The target is the protein TusB: MLHTLHRSPWLTDFAALLRLLSEGDELLLLQDGVTAAVDGNRYLESLRNAPIKVYALNEDLIARGLTGQISNDIILIDYTDFVRLTVKHPSQMAW

The starting binder is an antibody Fv with a heavy and a light chain: VH: QVQLQQSGAELARPGASVKLSCKASGYTFTTKDISWVKQRTGQGLEWIGENDPYQGITYHNEKFRGKATLTADKSSSTAYVQLSSLTSEDSAVYFCARELVGGILDYWGQGTLVTVSA VL: DVLMTQTPLSLPVSLGDQASISCRSSQSLLSSGGLIKLEWYLQKPGQSPKLLIYKGSRRFSGVPDRFSGSGSGTDFTLKISRVEAEDLGVYYCFQSLELPYTFGGGTKLEIK

Predicted structure:
């Protein structure tokens, strides 16, 4: 399953998101959700320990002025990569 | 733990074919492509192509069109490259690598040596 | 095809030295989404390649901070601030912008 986080982790039930992650799931940070990728925040530590890959849409980071502050553990993707990522998962869940 | 376990060394005669395997574990096989890379002894790396095990789509470097055939078996989590019409130019180590979206090769197999001699 | 040119071919160093490896592409590696589609790999003697740097400057998990990648457009650099024995081997740059993906010719980091 591909999980998408659209809102800031402060405004989302992030603990529920983490509990629903299973082997083979991936997480994509979009819109305000890209703030979870900022280096030094508490939500990033939880994502590092998760058994899944975490991606962030670079266009949304650019729009928020965050591109210089993103953890190396988060895989940056663009819209072209986003399309390829979505077709590899049979189901998706928005947060 | 992501692992890509490749099949053992191959010795073949010119004109024969060989099929190399790459067994994946530690992740959901269909969520990422498998790339294949050739390295001749003492030489650099050359990208052969990639196979999408979910959609069954293959993209080849044109140099390897007709030489290398990339496939995958979802039920065994195994990727394959078949090399046809072998010549001495095909003697090399062949690596499989897991490809993250956007072409990042994050984990590699140990390589399979193919030796083609008369 | 995008041509990737690495210099130098061989880089002899003493342990503790700084090392700098150059990669030049025949066209820009900047995607329309603002990402540099360039990776660096290290192949130690007798081993498979390992990912060091992706997207031009981002260190892969477990890669020491003495490794740094930089550059833009067509000119890219990998730097090692203090070379250790475990860093010896052949370094390859790799473009992942356009099919077919292509490697540079390699730079061998070796002891003087």
């Amino acid at each position: 399953m591909l999980h998408t986080l659209h809102r800031s982790p402060w405004l989302t039930d992030f603990a529920a998101l983490l509990r629903l992650l299973s082997e083979g799931d991936e997480l994509l940070l979009l819109q305000d959700g890209v703030t979870a990728a900022v280096d030094g925040n508490r939500y990033l530590e939880s994502l590092r320990n998760a058994p899944i890959k975490v991606y962030a849409l670079n266009e949304d980071l650019i729009a928020r002025g965050l591109t210089g502050q993103i953890s190396n553990d988060i895989i940056l993707i663009d819209y072209t990569d986003f399309v390829r990522l979505t077709v590899k998962h049979p189901s998706q869940m928005a947060w | 733990q992501v692992q890509l376990q490749q099949s053992g060394a191959e010795l073949a005669r010119p004109g024969a074919s060989v099929k190399l395997s790459c067994k994946a574990s530690g992740y959901t096989f269909t969520t990422k492509d498998i790339s294949w890379v050739k390295q001749r002894t003492g030489q650099g790396l050359e990208w052969i192509g990639e196979n999408d095990p979910y959609q069954g789509i293959t993209y080849h470097n044109e140099k390897f069109r007709g030489k290398a055939t990339l496939t995958a078996d979802k039920s065994s989590s195994t990727a394959y490259v078949q090399l046809s019409s072998l010549t001495s130019e095909d003697s090399a180590v062949y690596f499989c690598a897991r490809e993250l979206v956007g072409g990042i090769l994050d984990y590699w197999g140990q390589g399979t040596l193919v030796t083609v001699s008369a | 095809d995008v041509l990737m040119t690495q210099t130098p071919l061989s880089l002899p160093v003493s342990l503790g030295d700084q090392a700098s490896i150059s990669c030049r592409s025949s066209q820009s590696l900047l995607s329309s989404g603002g990402l540099i589609k360039l990776e660096w790999y290290l192949q130690k003697p007798g081993q498979s390649p390992k990912l060091l740097i992706y997207k031009g400057s981002r260190r892969f998990s477990g890669v020491p901070d003495r490794f740094s990648g930089s550059g833009s457009g067509t000119d890219f650099t990998l730097k090692i601030s203090r070379v250790e024995a475990e860093d010896l081997g052949v370094y390859y740059c790799f473009q992942s912008l356009e099919l077919p993906y292509t490697f540079g010719g390699g730079t061998k980091l070796e002891i003087k």

All structures and binding effects described here are computed predictions, not measurements. Numbering is sequential along each chain. Antibody residues are labelled heavy or light, and unlabelled residues belong to TusB.

The site spans helices, strands and loops. One part is basic: heavy D33 forms salt bridges with R84 and K88, joined by heavy E50 at R84 and heavy D52 at K88. Nearby lie the acidic D78 and D81, both paired with light K37. Heavy L100 and heavy V101, in CDR-H3, cover a patch that includes K53, Y55 and I75, while light Y54 and light R58 hydrogen-bond to the target backbone between I70 and I74. The starting Fv is our first baseline, and a design replaces the baseline only by improving on it.

We begin with L to W at light position 35, in CDR-L1. Predicted affinity falls. Tryptophan lies against N58, L76, I77 and D78, just as leucine does, so the larger ring gains no partner, and packing shifts around CDR-H3. The extra bulk may disturb how the antibody sits.

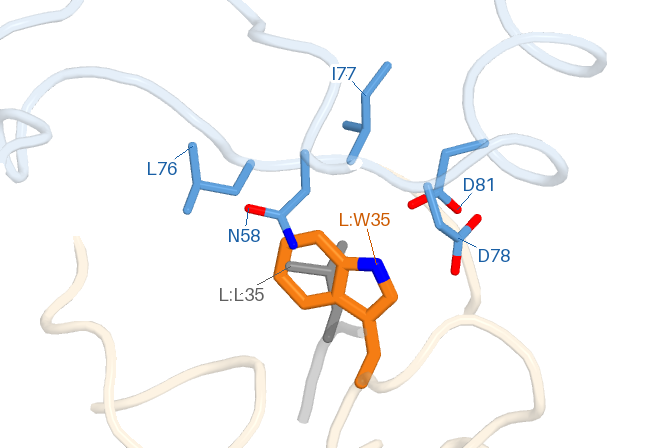
L to W at light position 35, with the old side chain gray, the new one orange, and target N58, L76, I77, D78 and D81 blue. Dashes in these pictures mark polar contacts in a single prediction; only those that persist from model to model count as bonds in the text.

The next design pairs T to V at heavy position 30 with F to N at light position 60. Predicted affinity is about the same. The original residues only graze K88 and K53, respectively, and neither replacement keeps a steady contact. Both positions appear peripheral.

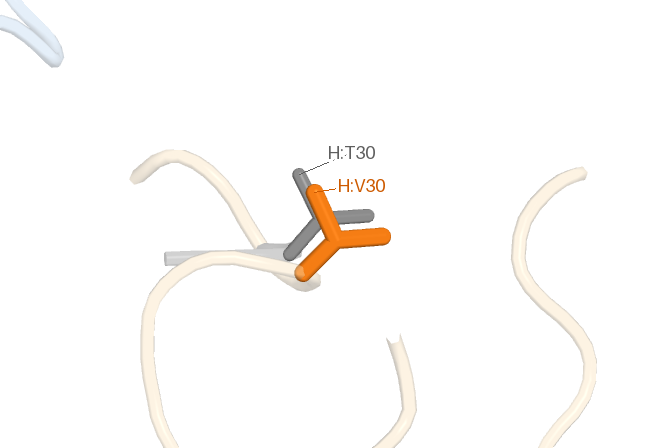
T to V at heavy position 30, with no target residue close enough to draw.

With T to S at heavy position 31, predicted binding hardly changes. Threonine rests against H89, whereas serine, a methyl group smaller, only brushes H89 and K88. Elsewhere, salt bridges to R84 and K53 disappear and one to D81 forms, with no clear net effect.

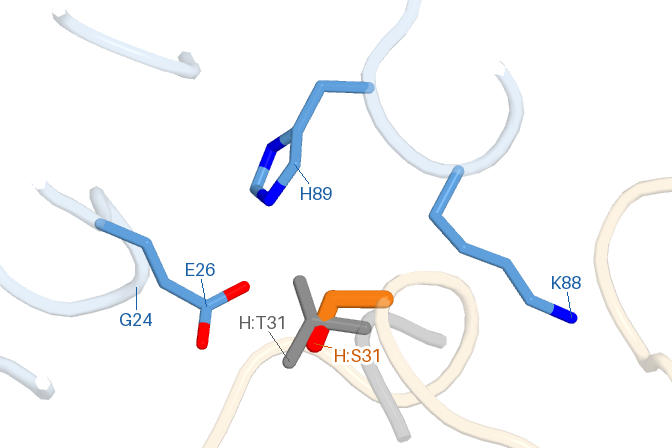
T to S at heavy position 31, near target G24, E26, K88 and H89.

Changing E to A at heavy position 99 is expected to be roughly neutral. In this baseline the CDR-H3 glutamate scarcely reaches R84, so there is probably little to lose. Alanine makes no lasting contact, and heavy Y59 settles against R84.

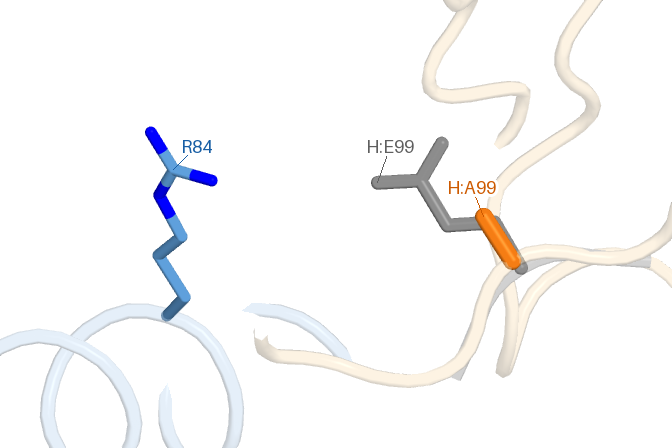
E to A at heavy position 99, with target R84.

Now take S to R at light position 31, in CDR-L1. This design is predicted to bind more weakly. Serine hydrogen-bonds to D78; arginine lies against D78 and T80, with a salt bridge to the first and a hydrogen bond to the second. These gains do not explain the result, though heavy Y54 does leave V87, and ordering a long, flexible side chain may be costly.

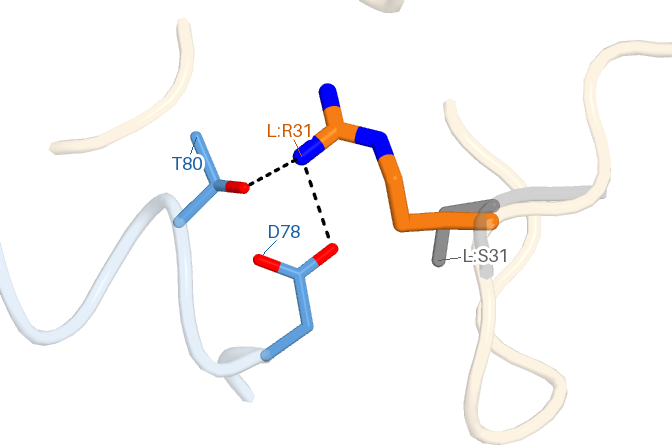
S to R at light position 31, beside target D78 and T80.

In CDR-H3, the mutation G to T at heavy position 102 is predicted to stabilize the complex. Glycine makes only glancing contact with D81, while threonine hydrogen-bonds to R84. Heavy E99 now pairs with R84 too, and heavy K32 and heavy L100 engage Y55. K53 loses its salt bridge to heavy D106, but also its closeness to the like-charged heavy R98. A small hydroxyl side chain plausibly suits this charged surface and steadies the loop. This design becomes the baseline.

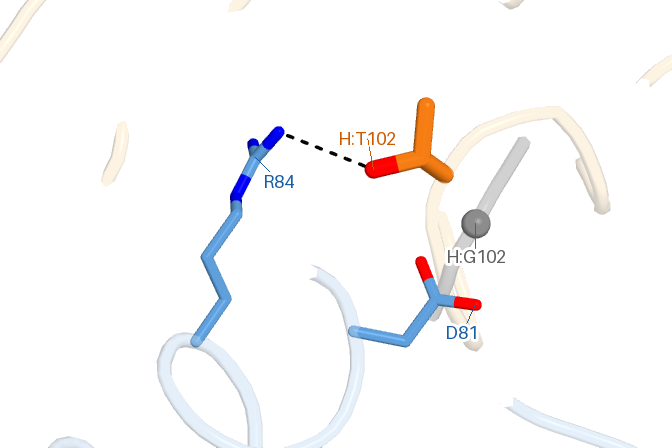
G to T at heavy position 102, with target D81 and R84.

For I to T at heavy position 57, in CDR-H2, predicted affinity is lower. Neither residue holds a contact with the target, so the effect is presumably indirect. Heavy E99 loses R84, heavy V101 loses I77, and light Y54 loses its bond to the I74 backbone.

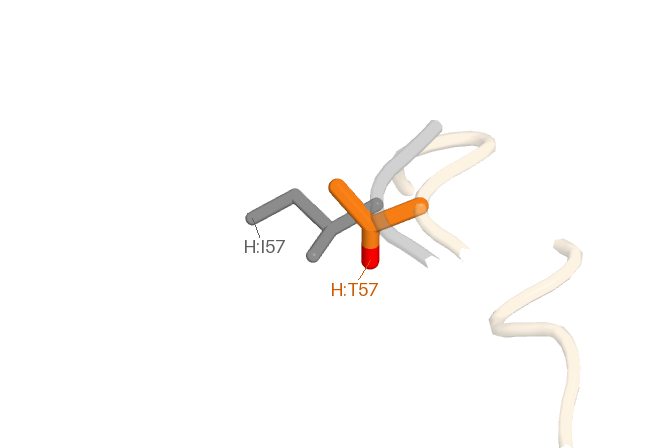
I to T at heavy position 57, with no target residue near enough to show.

The mutation Y to F at heavy position 54 leaves predicted affinity about where it was. Either ring lies against V87 and K88, which suggests that this CDR-H2 position uses its aromatic surface and has little need for the hydroxyl. The baseline keeps tyrosine.

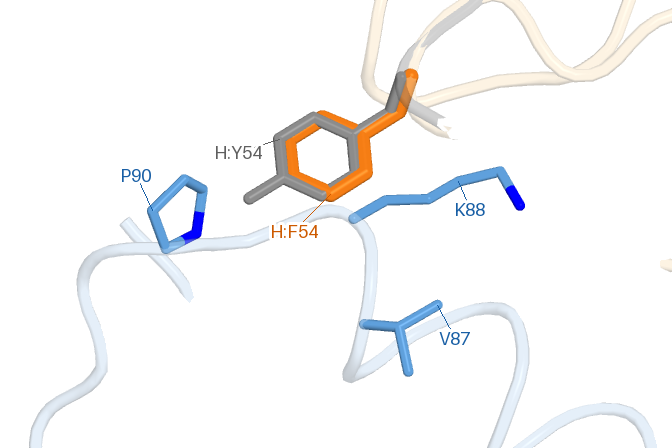
Y to F at heavy position 54, beside target V87, K88 and P90.

Combining T to N at heavy position 31 with Y to F at heavy position 54 makes little predicted difference. Asparagine trades packing on H89 for a hydrogen bond to the G24 backbone, and phenylalanine reaches P90 as well as V87 and K88. New contacts need not bring a net gain, and neither mutation is kept.

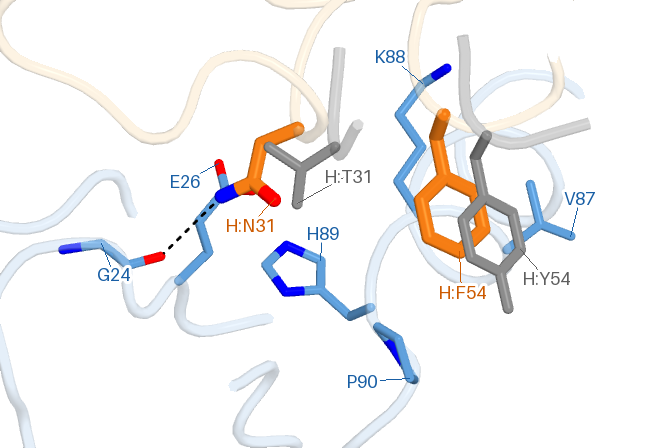
T to N at heavy position 31 and Y to F at heavy position 54, with target G24, E26, V87, K88, H89 and P90.

Next comes L to F at heavy position 100, which is expected to hurt. Leucine touches K53, Y55 and I75, but phenylalanine retains only I75. Heavy V101 also leaves Y55, and heavy T102 switches its hydrogen bond from R84 to D81. A flat, rigid ring seems to fit this strand surface less well than a branched chain.

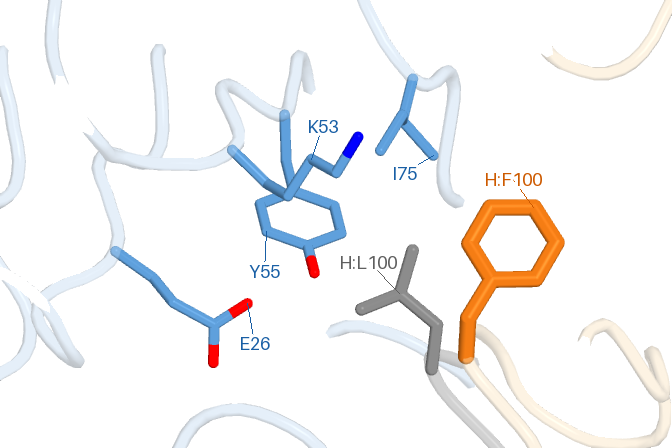
L to F at heavy position 100, near target E26, K53, Y55 and I75.

Another design makes K to Y at light position 37 together with E to Q at light position 98. Predicted affinity rises. Lysine's salt bridges to D78 and D81 give way to a tyrosine that both hydrogen-bonds to D78 and lies against it. Light K55 also releases D81, which now bonds to the backbone and side chain of heavy T102. Light position 98 has no steady contact before or after, but losing its negative charge offsets losing lysine's positive one. We cannot separate the two effects, and both mutations enter the baseline.

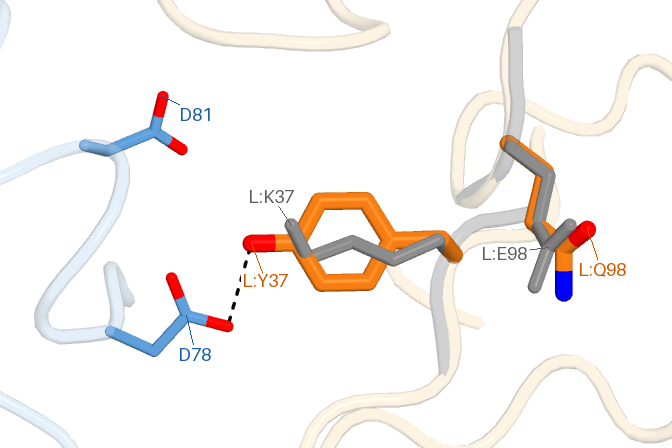
K to Y at light position 37 and E to Q at light position 98, with target D78 and D81.

Together, E to D at heavy position 99 and T to P at heavy position 102 are predicted to destabilize the complex. The shorter aspartate loses the salt bridge to R84. Proline touches R84 but, having neither a hydroxyl nor a backbone NH, gives up threonine's hydrogen bonds to D81 and R84. Either mutation could be responsible.

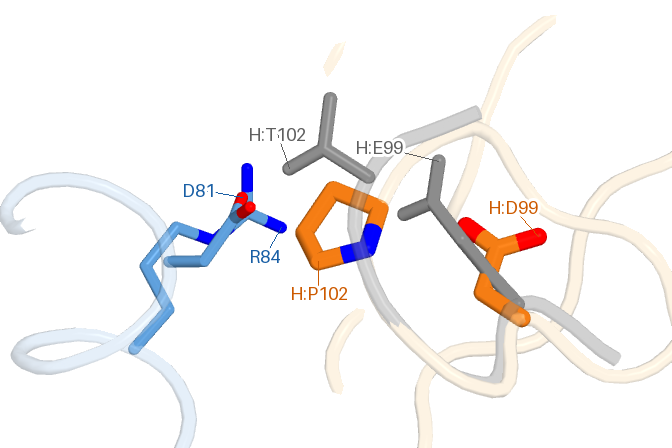
E to D at heavy position 99 and T to P at heavy position 102, with target D81 and R84.

With T to H at heavy position 102, predicted affinity falls sharply. Histidine leans on R84 without reproducing threonine's hydrogen bonds, and heavy E99 loses its salt bridge. Polarity alone seems insufficient here: the polar group probably has to sit on a short side chain.

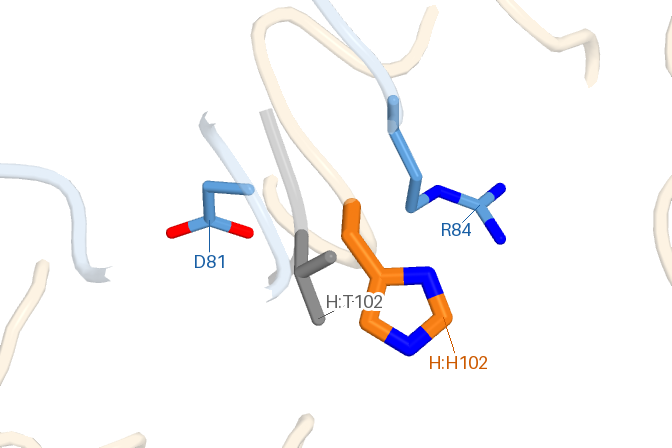
T to H at heavy position 102, beside target D81 and R84.

The framework mutation Y to L at light position 54 is expected to hurt greatly. Tyrosine lies against I75 and hydrogen-bonds to the I74 backbone, and leucine does neither. The likely requirement is a ring for packing and reach, with a hydroxyl at its tip.

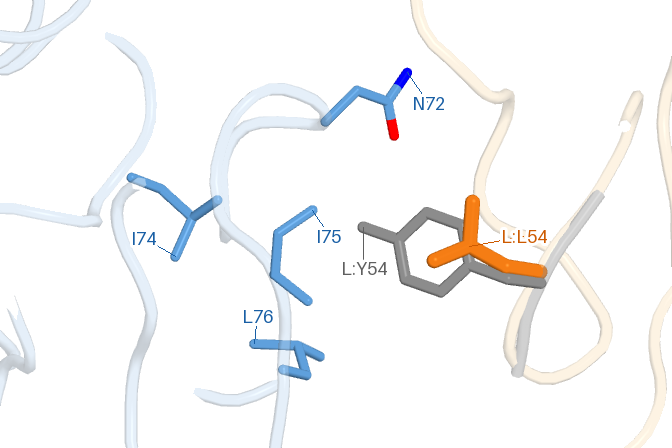
Y to L at light position 54, near target N72, I74, I75 and L76.

A design with R to L at light position 58, in CDR-L2, is predicted to bind much more weakly. Leucine preserves the contact with L76 but cannot donate arginine's hydrogen bonds to the backbone of S71 and I74. Heavy D52 and heavy Y54 also lose K88. Those backbone bonds appear to be an important anchor.

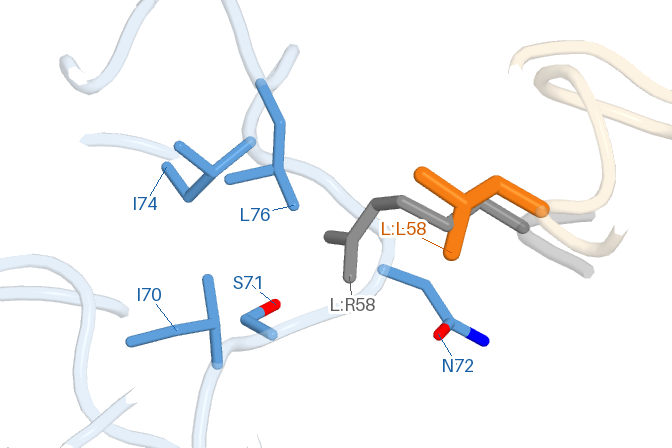
R to L at light position 58, with target I70, S71, N72, I74 and L76.

After D to N at heavy position 33, in CDR-H1, predicted affinity is essentially unchanged. Salt bridges to R84 and K88 are replaced by a hydrogen bond to K88. Other heavy-chain acids still pair with both residues, which may make this charge dispensable. The baseline retains aspartate.

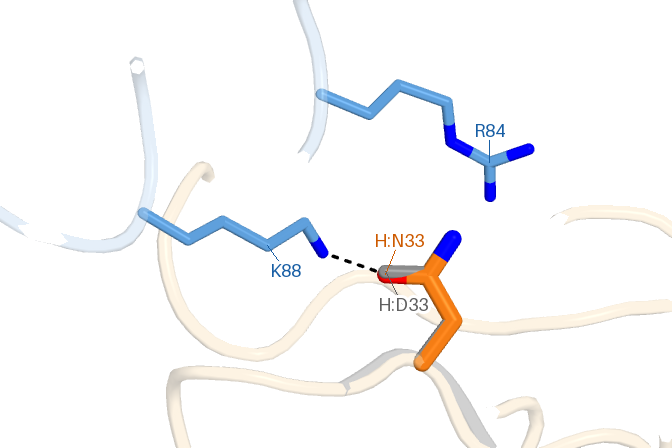
D to N at heavy position 33, beside target R84 and K88.

Consider Q to N at heavy position 55 with T to P at heavy position 102. Predicted affinity is far lower. The shorter amide no longer reaches V87, and proline again exchanges the hydrogen bonds to D81 and R84 for simple contact with R84. Both proline designs fare worse, which casts suspicion on it, although neither tests it alone.

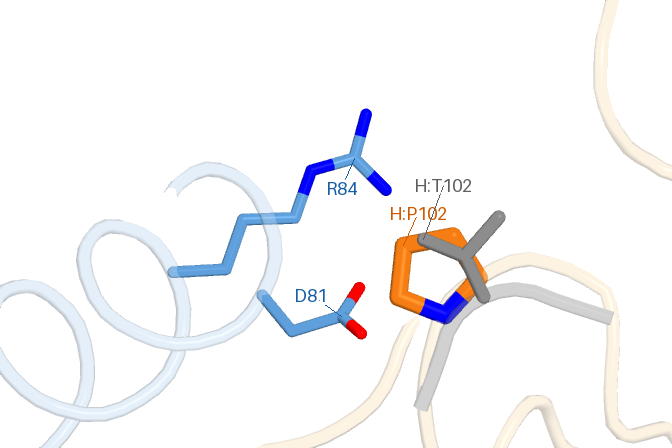
T to P at heavy position 102, with target D81 and R84.

The best design overall carries G to T at heavy position 102, K to Y at light position 37 and E to Q at light position 98. It is predicted to bind far more tightly than the starting Fv, and its interface is modelled with confidence.

Its sequence is: VH: QVQLQQSGAELARPGASVKLSCKASGYTFTTKDISWVKQRTGQGLEWIGENDPYQGITYHNEKFRGKATLTADKSSSTAYVQLSSLTSEDSAVYFCARELVTGILDYWGQGTLVTVSA VL: DVLMTQTPLSLPVSLGDQASISCRSSQSLLSSGGLIYLEWYLQKPGQSPKLLIYKGSRRFSGVPDRFSGSGSGTDFTLKISRVEAEDLGVYYCFQSLQLPYTFGGGTKLEIK

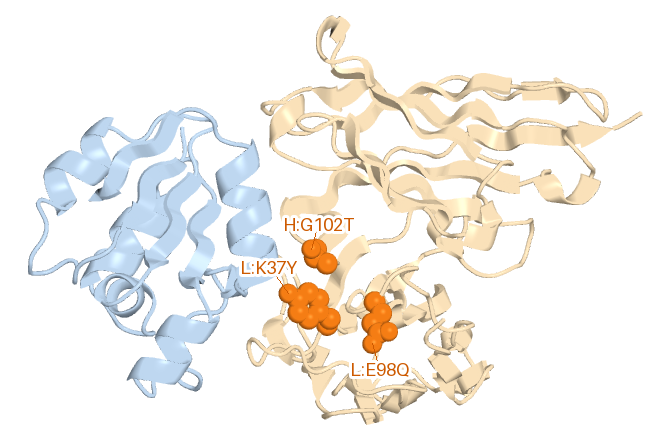
The whole final complex, with TusB pale blue, the antibody pale orange, and side chains that differ from the start as orange spheres.

For TusB, the predictions favor well-placed hydrogen bonds. They prefer a small hydroxyl residue, threonine, at heavy position 102 to engage D81 and R84, and tyrosine at light position 54 and arginine at light position 58 to hold the target backbone around I74. Near D78, they favor serine over arginine at light position 31, and light Y37 in combination with light Q98.

For packing, they favor leucine over a larger aromatic at light position 35 and heavy position 100, while heavy position 54 accepts tyrosine or phenylalanine. Heavy-chain acids surround R84 and K88, though heavy position 33 tolerates a neutral amide. The predictions argue against histidine, and probably proline, at heavy position 102, against threonine at heavy position 57 despite its lack of contact, and against trading either light Y54 or light R58 for a side chain that cannot hydrogen-bond.